# Reading a nanobody interface, mutation by mutation

The target is an OmpR/PhoB-type domain-containing protein from Gammaproteobacteria: MHLAKGKEYHFLNFQLVPDQARLLRQGVDVPLAPKTLHFLCLLIHAGNAVVSRDRLFDVLWEGRAVSDESLAQVVAQCRRALGDSAAQQKVIKTVPKLGFRFVPELRVVSAEEPTQL

The starting binder is a nanobody: EVQLVESGGGVVQPGGSLRLSCAASGFTISDATMYWYRQAAGIERELIASIDTDGIKFYVDSVKGRFTISRDNSENTMYLQMNSLRAEDTGLYYCTAYVITGSVGRIEYGFRYWGQGTLVTVSS

This is the structural model for those sequences.
């Protein structure tokens, strides 16, 4: 997972805290399976760029032979956790035949402002 | 300079009411999700309520129906109306927010800020 250490990634009313493997909605933990959390982090790391299906298979399953249904389940679980859906696609956009991308504007937040001296 | 200052804590009997205030300076409160946390002795801070930039409110089950979060944008102040207070509501109450303090390109950056807390004691 290649997101900056010690940062929170805020979008809409969610806070992603990769160091703690946590997703929060308005401060309340949103349960996510580790693979689903990893999927979300990959999309956020790519910014608004499309993450290809092939790259998602390579990273999330490390070359294991898995079905397209396995990826579809991860995407659906992620959307559900985010209050998103395949119809609305307000957080996760399907790019037909290519892959997926992250839609919302991203805010990078540190836990504390450095002490001013 | 970003500051959050809580007030309105005190001693109250069970069943009583208090209104807490969180006066903000250095940012506009309607631009941030605002939170109330409390800390009882020997326990970690816990979220009790929040209000987002669209005015959508969230409450934990233990306070739902008894507490009301609100804000007054003209006073740049968030409130927590606490009714039907119970002994287990005793604790130090904090407001907190994530405040965007700058941007680089398209990415916004910010920090989490905490107030000093205001003490609420519910005892007979």
């Amino acid at each position: 997972m290649h997101l900056a250490k010690g940062k929170e990634y805020h979008f809409l009313n969610f806070q992603l805290v990769p160091d703690q493997a946590r997703l929060l909605r308005q401060g309340v933990d949103v349960p996510l399976a580790p693979k689903t959390l990893h999927f979300l982090c990959l999309l956020i790391h790519a910014g608004n760029a499309v993450v290809s299906r092939d790259r998602l298979f390579d990273v999330l399953w490390e070359g294991r032979a898995v079905s397209d249904e396995s990826l579809a389940q991860v995407v659906a679980q992620c959307r559900r956790a985010l209050g998103d859906s395949a119809a609305q696609q307000k957080v996760i956009k399907t790019v037909p035949k290519l892959g997926f991308r992250f839609v919302p504007e991203l805010r990078v937040v540190s836990a504390e402002e450095p002490t001013q001296l | 300079e970003v500051q959050l200052v809580e007030s309105g804590g005190g001693v109250v009997q069970p069943g009583g009411s208090l209104r807490l205030s969180c006066a903000a300076s250095g940012f506009t409160i309607s631009d941030a999700t605002m939170y109330w946390y409390r800390q009882a002795a020997g326990i970690e801070r816990e979220l009790i309520a929040s209000i987002d930039t669209d005015g959508i409110k969230f409450y934990v089950d233990s306070v739902k129906g008894r507490f009301t979060i609100s804000r007054d944008n003209s006073e740049n102040t968030m409130y927590l109306q606490m009714n039907s207070l119970r002994a287990e509501d005793t604790g130090l109450y904090y407001c907190t927010a994530y405040v965007i303090t700058g941007s680089v390109g398209r990415i916004e950056y910010g920090f989490r800020y905490w107030g000093q807390g205001t003490l609420v004691t519910v005892s007979s």

The site has two main parts. The binder's CDR3 pairs backbone to backbone with the target strand carrying V108 and S110, while CDR1 and CDR2 gather around a target loop at Q26.

Numbering runs sequentially along each chain, without an antibody scheme, and residues are the binder's unless marked as the target's. Each design is compared with its parent, the best design so far. All structures and outcomes here are computed predictions, not assay results.

## G110S/R112W

Does predicted binding go down after G110S/R112W? Yes, sharply. In the parent, G110 makes backbone hydrogen bonds with target V108 and S110, and R112 with target S110. The mutant cannot be placed reliably. Larger side chains may disturb the pairing, but neither mutation can be blamed alone.

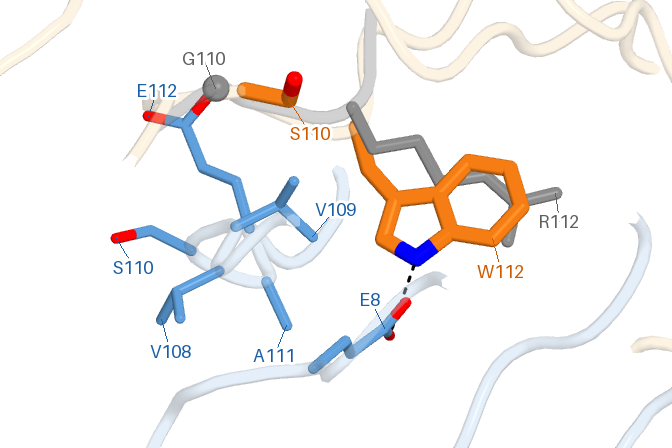
G110S/R112W near target V108, S110 and A111, with old side chains gray, new ones orange and target residues blue. Here and below, any dashes link polar atoms that lie close in one sampled model; a bond that most other predictions lack is treated as absent in the text.

## E108S

Is it fair to say that E108S outperforms the parent in modelled binding? It is, and this design becomes the parent. Serine keeps glutamate's contact with target R107 and backbone bond to target V108, and extends the pairing to target L106. Binder R106 also gains a hydrogen bond to the backbone of target V103. A smaller side chain may let the strands settle together.

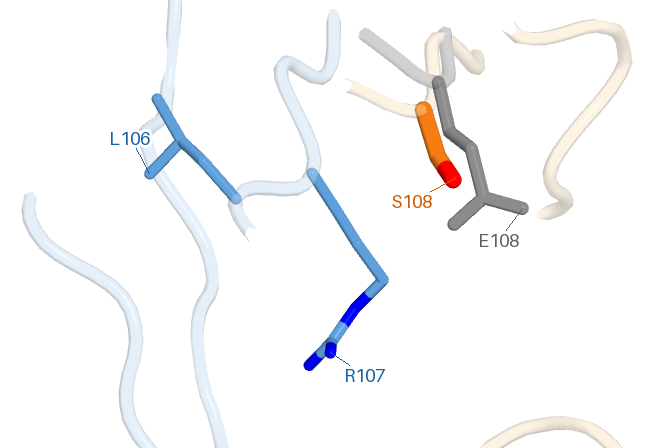
E108S beside target L106 and R107.

## R106Y/Y109L

Would R106Y/Y109L bind more weakly than the parent, or more strongly? Far more weakly, the prediction says. It replaces the arginine bonded to target V103 and the tyrosine resting on target V108. Either loss could matter, and no dependable structure emerges to separate them.

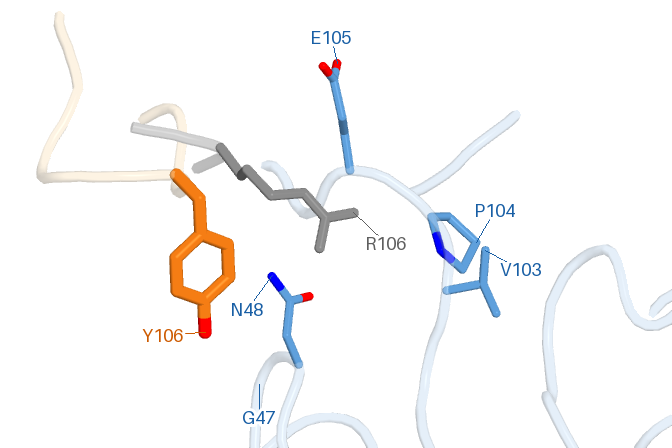
R106Y near target N48, V103 and P104.

## F58M/Y113N

Does F58M/Y113N tend to improve or spoil computed binding? It spoils it badly, leaving the binder's placement uncertain. In the parent, F58 lies against target V28 and Y113 has no lasting contact. That casts suspicion on methionine without isolating its effect.

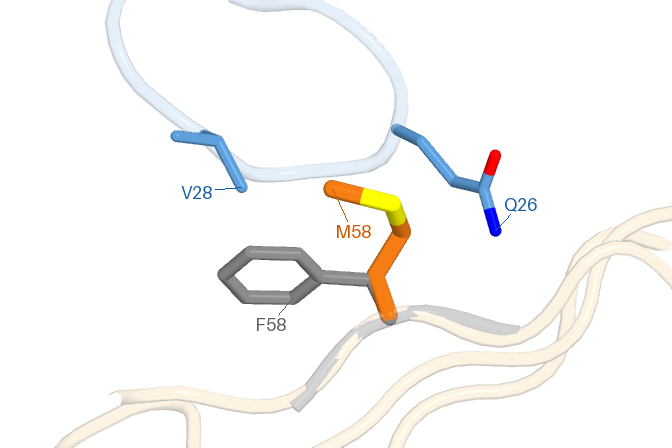
F58M laid onto the parent's pose, near target Q26 and V28.

## F111N

Will the target be bound less tightly after F111N? No, about equally tightly in the prediction. Phenylalanine touches target S110, whereas asparagine touches target P114, and S50 loses its bond to the backbone of target Q26. An aromatic ring seems dispensable here, but the parent stays.

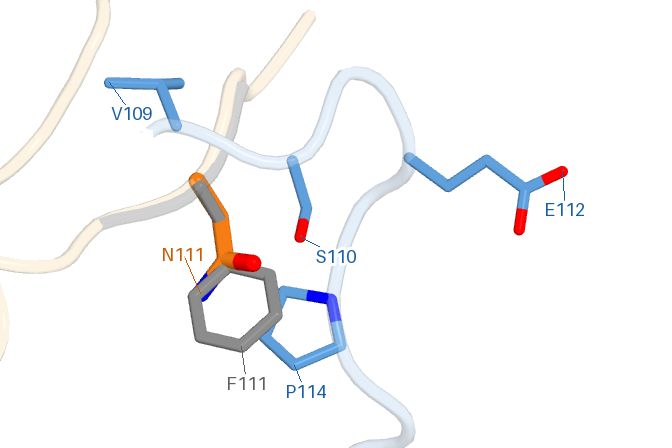
F111N near target S110, E112 and P114.

## I107F

Does expected binding fall with I107F? Yes, it falls. Isoleucine only grazes target L106 and V108, while phenylalanine settles against target L106. The contacts do not explain the decline: closer packing need not make a better design.

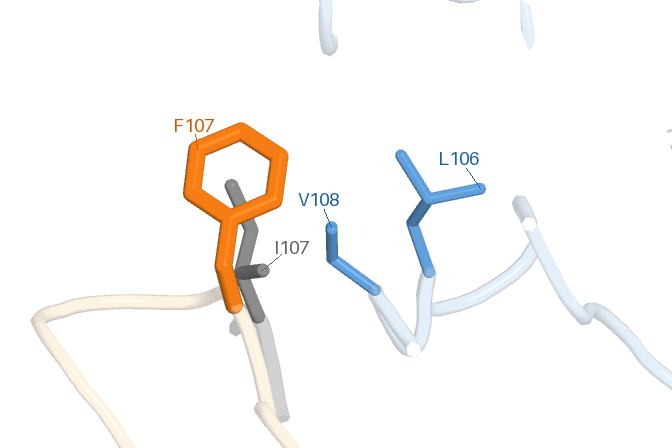
I107F beside target L106 and V108.

## T33L/F111Y

Can we say that T33L/F111Y outperforms the parent? No, predicted binding is on par, and the parent stays. Position 33 trades a faint contact with target Q26 for one with target Q15, and tyrosine meets target S110 as phenylalanine does. A new hydrogen bond from Y35 to target Q15 brings no clear net gain.

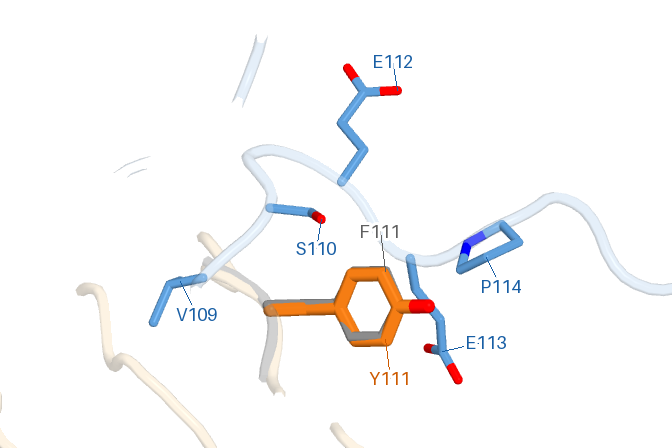
F111Y near target V109, S110 and P114.

## F58I/F111Y

Would F58I/F111Y make binding weaker or stronger? Stronger, by prediction, and both mutations carry forward. Position 58 shifts from target V28 to Q26, where CDR2 already concentrates its contacts. Y111 reaches beyond target S110 to target E112, E113 and P114. Since F111Y brings no gain alongside T33L, isoleucine is the likelier contributor.

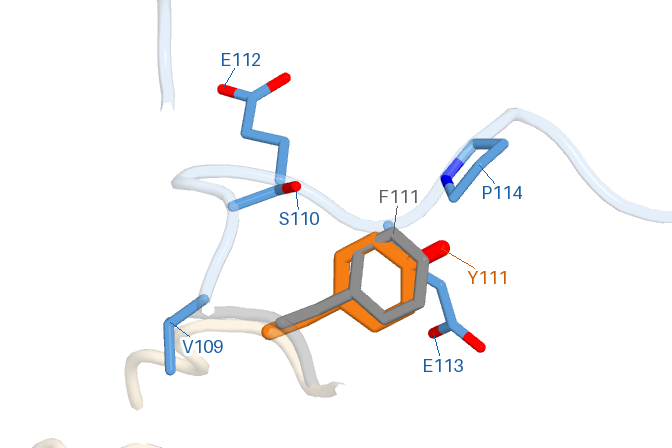
F111Y with target S110, E112, E113 and P114.

## D52G/S108I

Does D52G/S108I help or harm modelled binding? It harms it. Glycine gives up aspartate's hydrogen bond to target N13 and most of its contact with target Q26, although D54 now bonds to target N13. Isoleucine adds contact with target E105 but loses the backbone pairing with target L106. Either loss could be responsible.

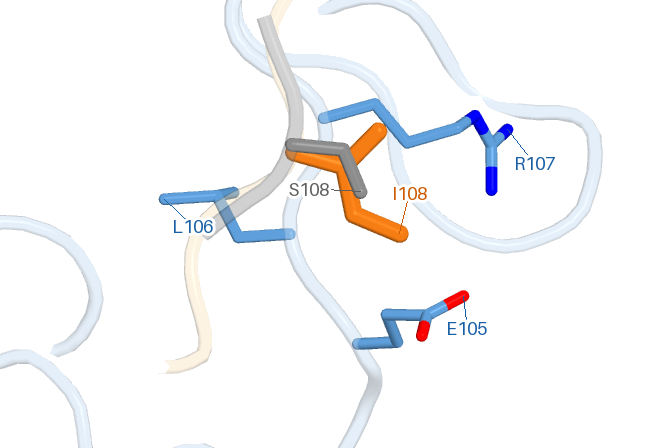
S108I beside target E105, L106 and R107.

## I58K/S108E

Will the target be held less tightly after I58K/S108E? Yes, far less tightly in the prediction, with no trustworthy pose. Glutamate undoes the favorable serine that pairs with target L106, while lysine puts a charge where isoleucine meets target Q26. Both may contribute.

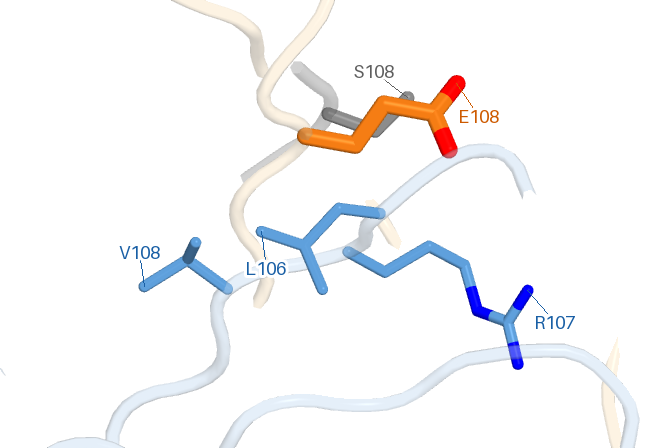
S108E laid onto the parent's pose, near target L106, R107 and V108.

## I58H/G110A

Does computed binding drop after I58H/G110A? Yes, it drops. Histidine contacts target V28 instead of Q26, and S50 loses its bond to the backbone of target Q26. Alanine retains glycine's pairing with target V108 and S110, so the trouble more probably lies in CDR2.

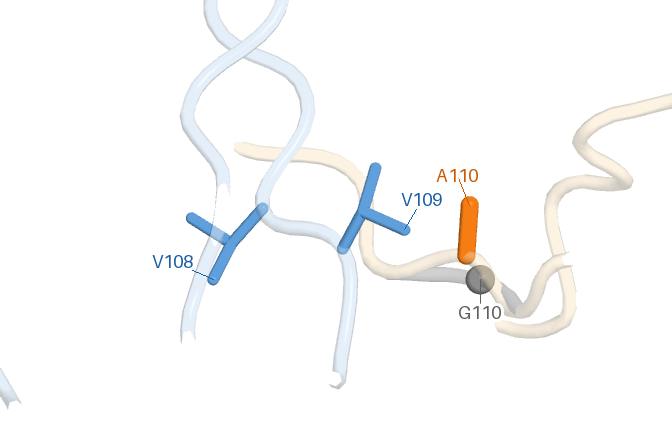
G110A beside target V108 and V109.

## T101V

Is it true that T101V outperforms the parent? No, predicted binding is level, and the parent stays. Neither threonine nor the similarly shaped valine keeps in touch with the target, and the loss of Y109's contact with target V108 has no evident cost.

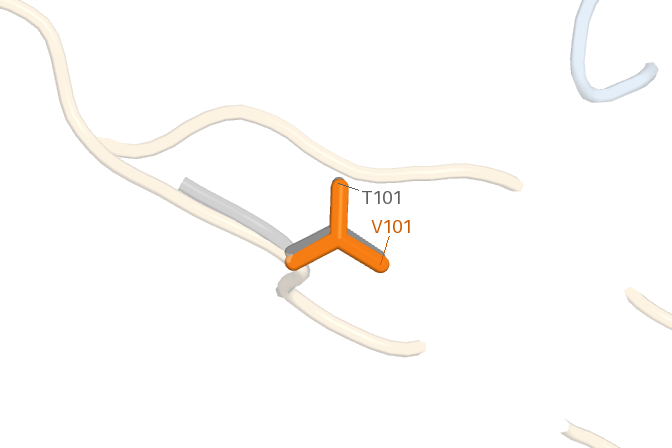
T101V, with no target residue near enough to draw.

## Y111F

Would Y111F bind more weakly or more strongly? Probably neither: the predictions are roughly equal, and tyrosine stays. Phenylalanine keeps contact with target S110 and P114 but lets go of target E112 and E113, while Y113 and W114 rearrange their contacts. The hydroxyl appears optional, which again points to F58I for the earlier gain.

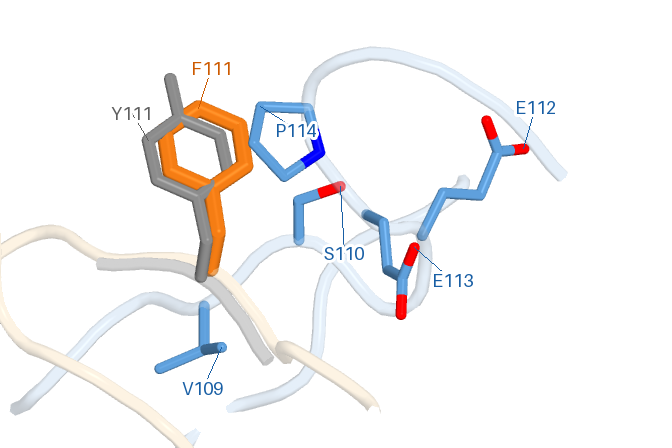
Y111F near target S110, E112, E113 and P114.

## S50A

Does S50A tend to improve or spoil predicted binding? It tends to spoil it. Serine hydrogen-bonds to the backbone and side chain of target Q26, whereas alanine merely brushes that residue. As they differ only by a hydroxyl, those bonds are the likely explanation.

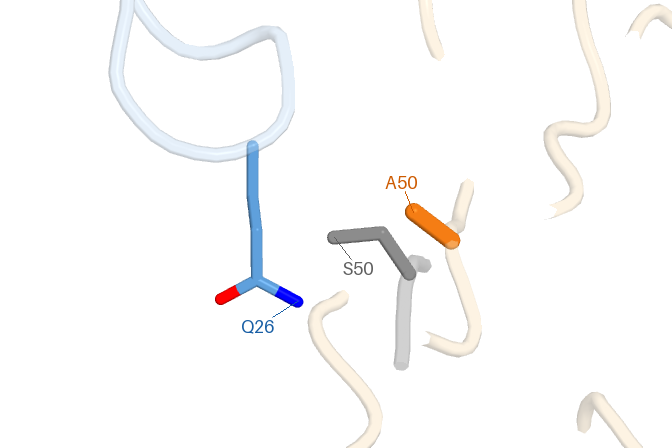
S50A beside target Q26.

## T101V/G110A

Will the target be bound less tightly after T101V/G110A? No, more tightly in the model, and this design becomes the parent. V101 still has no steady contact. A110 keeps the backbone bond to target V108, but it and R112 no longer pair with target S110, and Y111 leaves target E112 and P114. These losses do not explain the gain. T101V is neutral alone, which suggests that alanine helps, perhaps only in combination with valine.

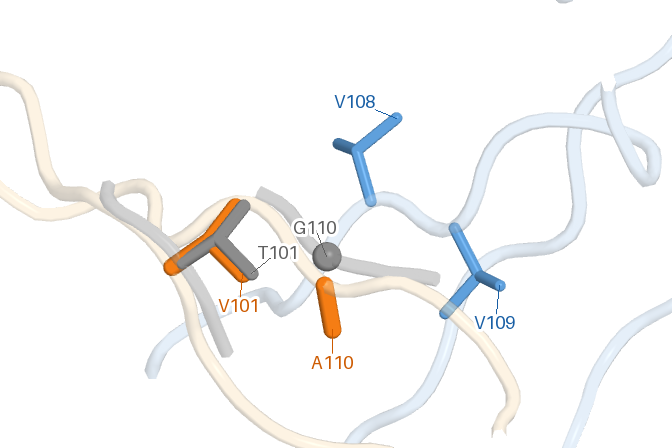
T101V/G110A with target V108 and V109.

## A110F

Does predicted binding go down after A110F? Yes, steeply. Phenylalanine keeps the backbone bond to target V108 and adds contact with target R107 and V109, while Y98 gains a bond to target E8. However, I100 and S108 lose their contact with target R107, suggesting that the ring crowds them out.

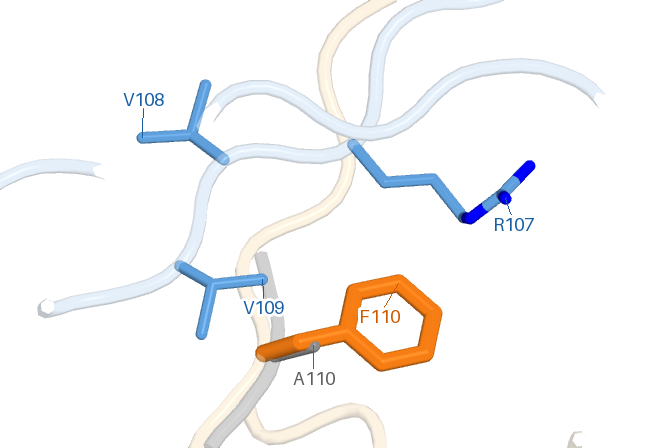
A110F among target R107, V108 and V109.

## The resulting design

The best design carries F58I/T101V/E108S/G110A/F111Y and is predicted to bind far better than the start, with a confidently modelled interface.

Its sequence is: EVQLVESGGGVVQPGGSLRLSCAASGFTISDATMYWYRQAAGIERELIASIDTDGIKIYVDSVKGRFTISRDNSENTMYLQMNSLRAEDTGLYYCTAYVIVGSVGRISYAYRYWGQGTLVTVSS

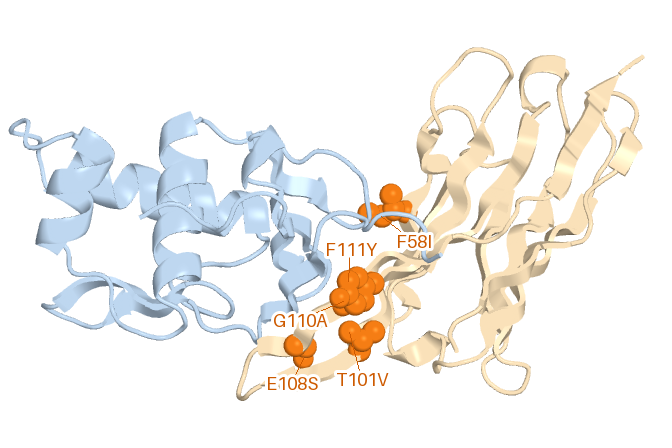
The whole complex, with the target pale blue, the binder pale orange and side chains that differ from the start as orange spheres.

## What this target wants

The predictions favor a CDR3 that pairs its backbone with target L106 and V108, using small residues: serine at 108 and alanine at 110. Around them, R106 bonds to the backbone of target V103 and P104, while Y98 rests on target H10 and V109, I100 on target R107, and Y109 on target V108. None of these supporting residues is varied alone.

At target Q26, the predictions favor a hydroxyl at binder position 50 and a branched, nonpolar isoleucine at 58, with Y35 and D52 bonding to target Q15 and N13 nearby. Binder positions 101 and 111 tolerate the alternatives tried.

They argue against phenylalanine at 107 or 110, glutamate at 108 and alanine at 50. Methionine, lysine and histidine at 58 also deserve caution, though each appears only alongside another mutation.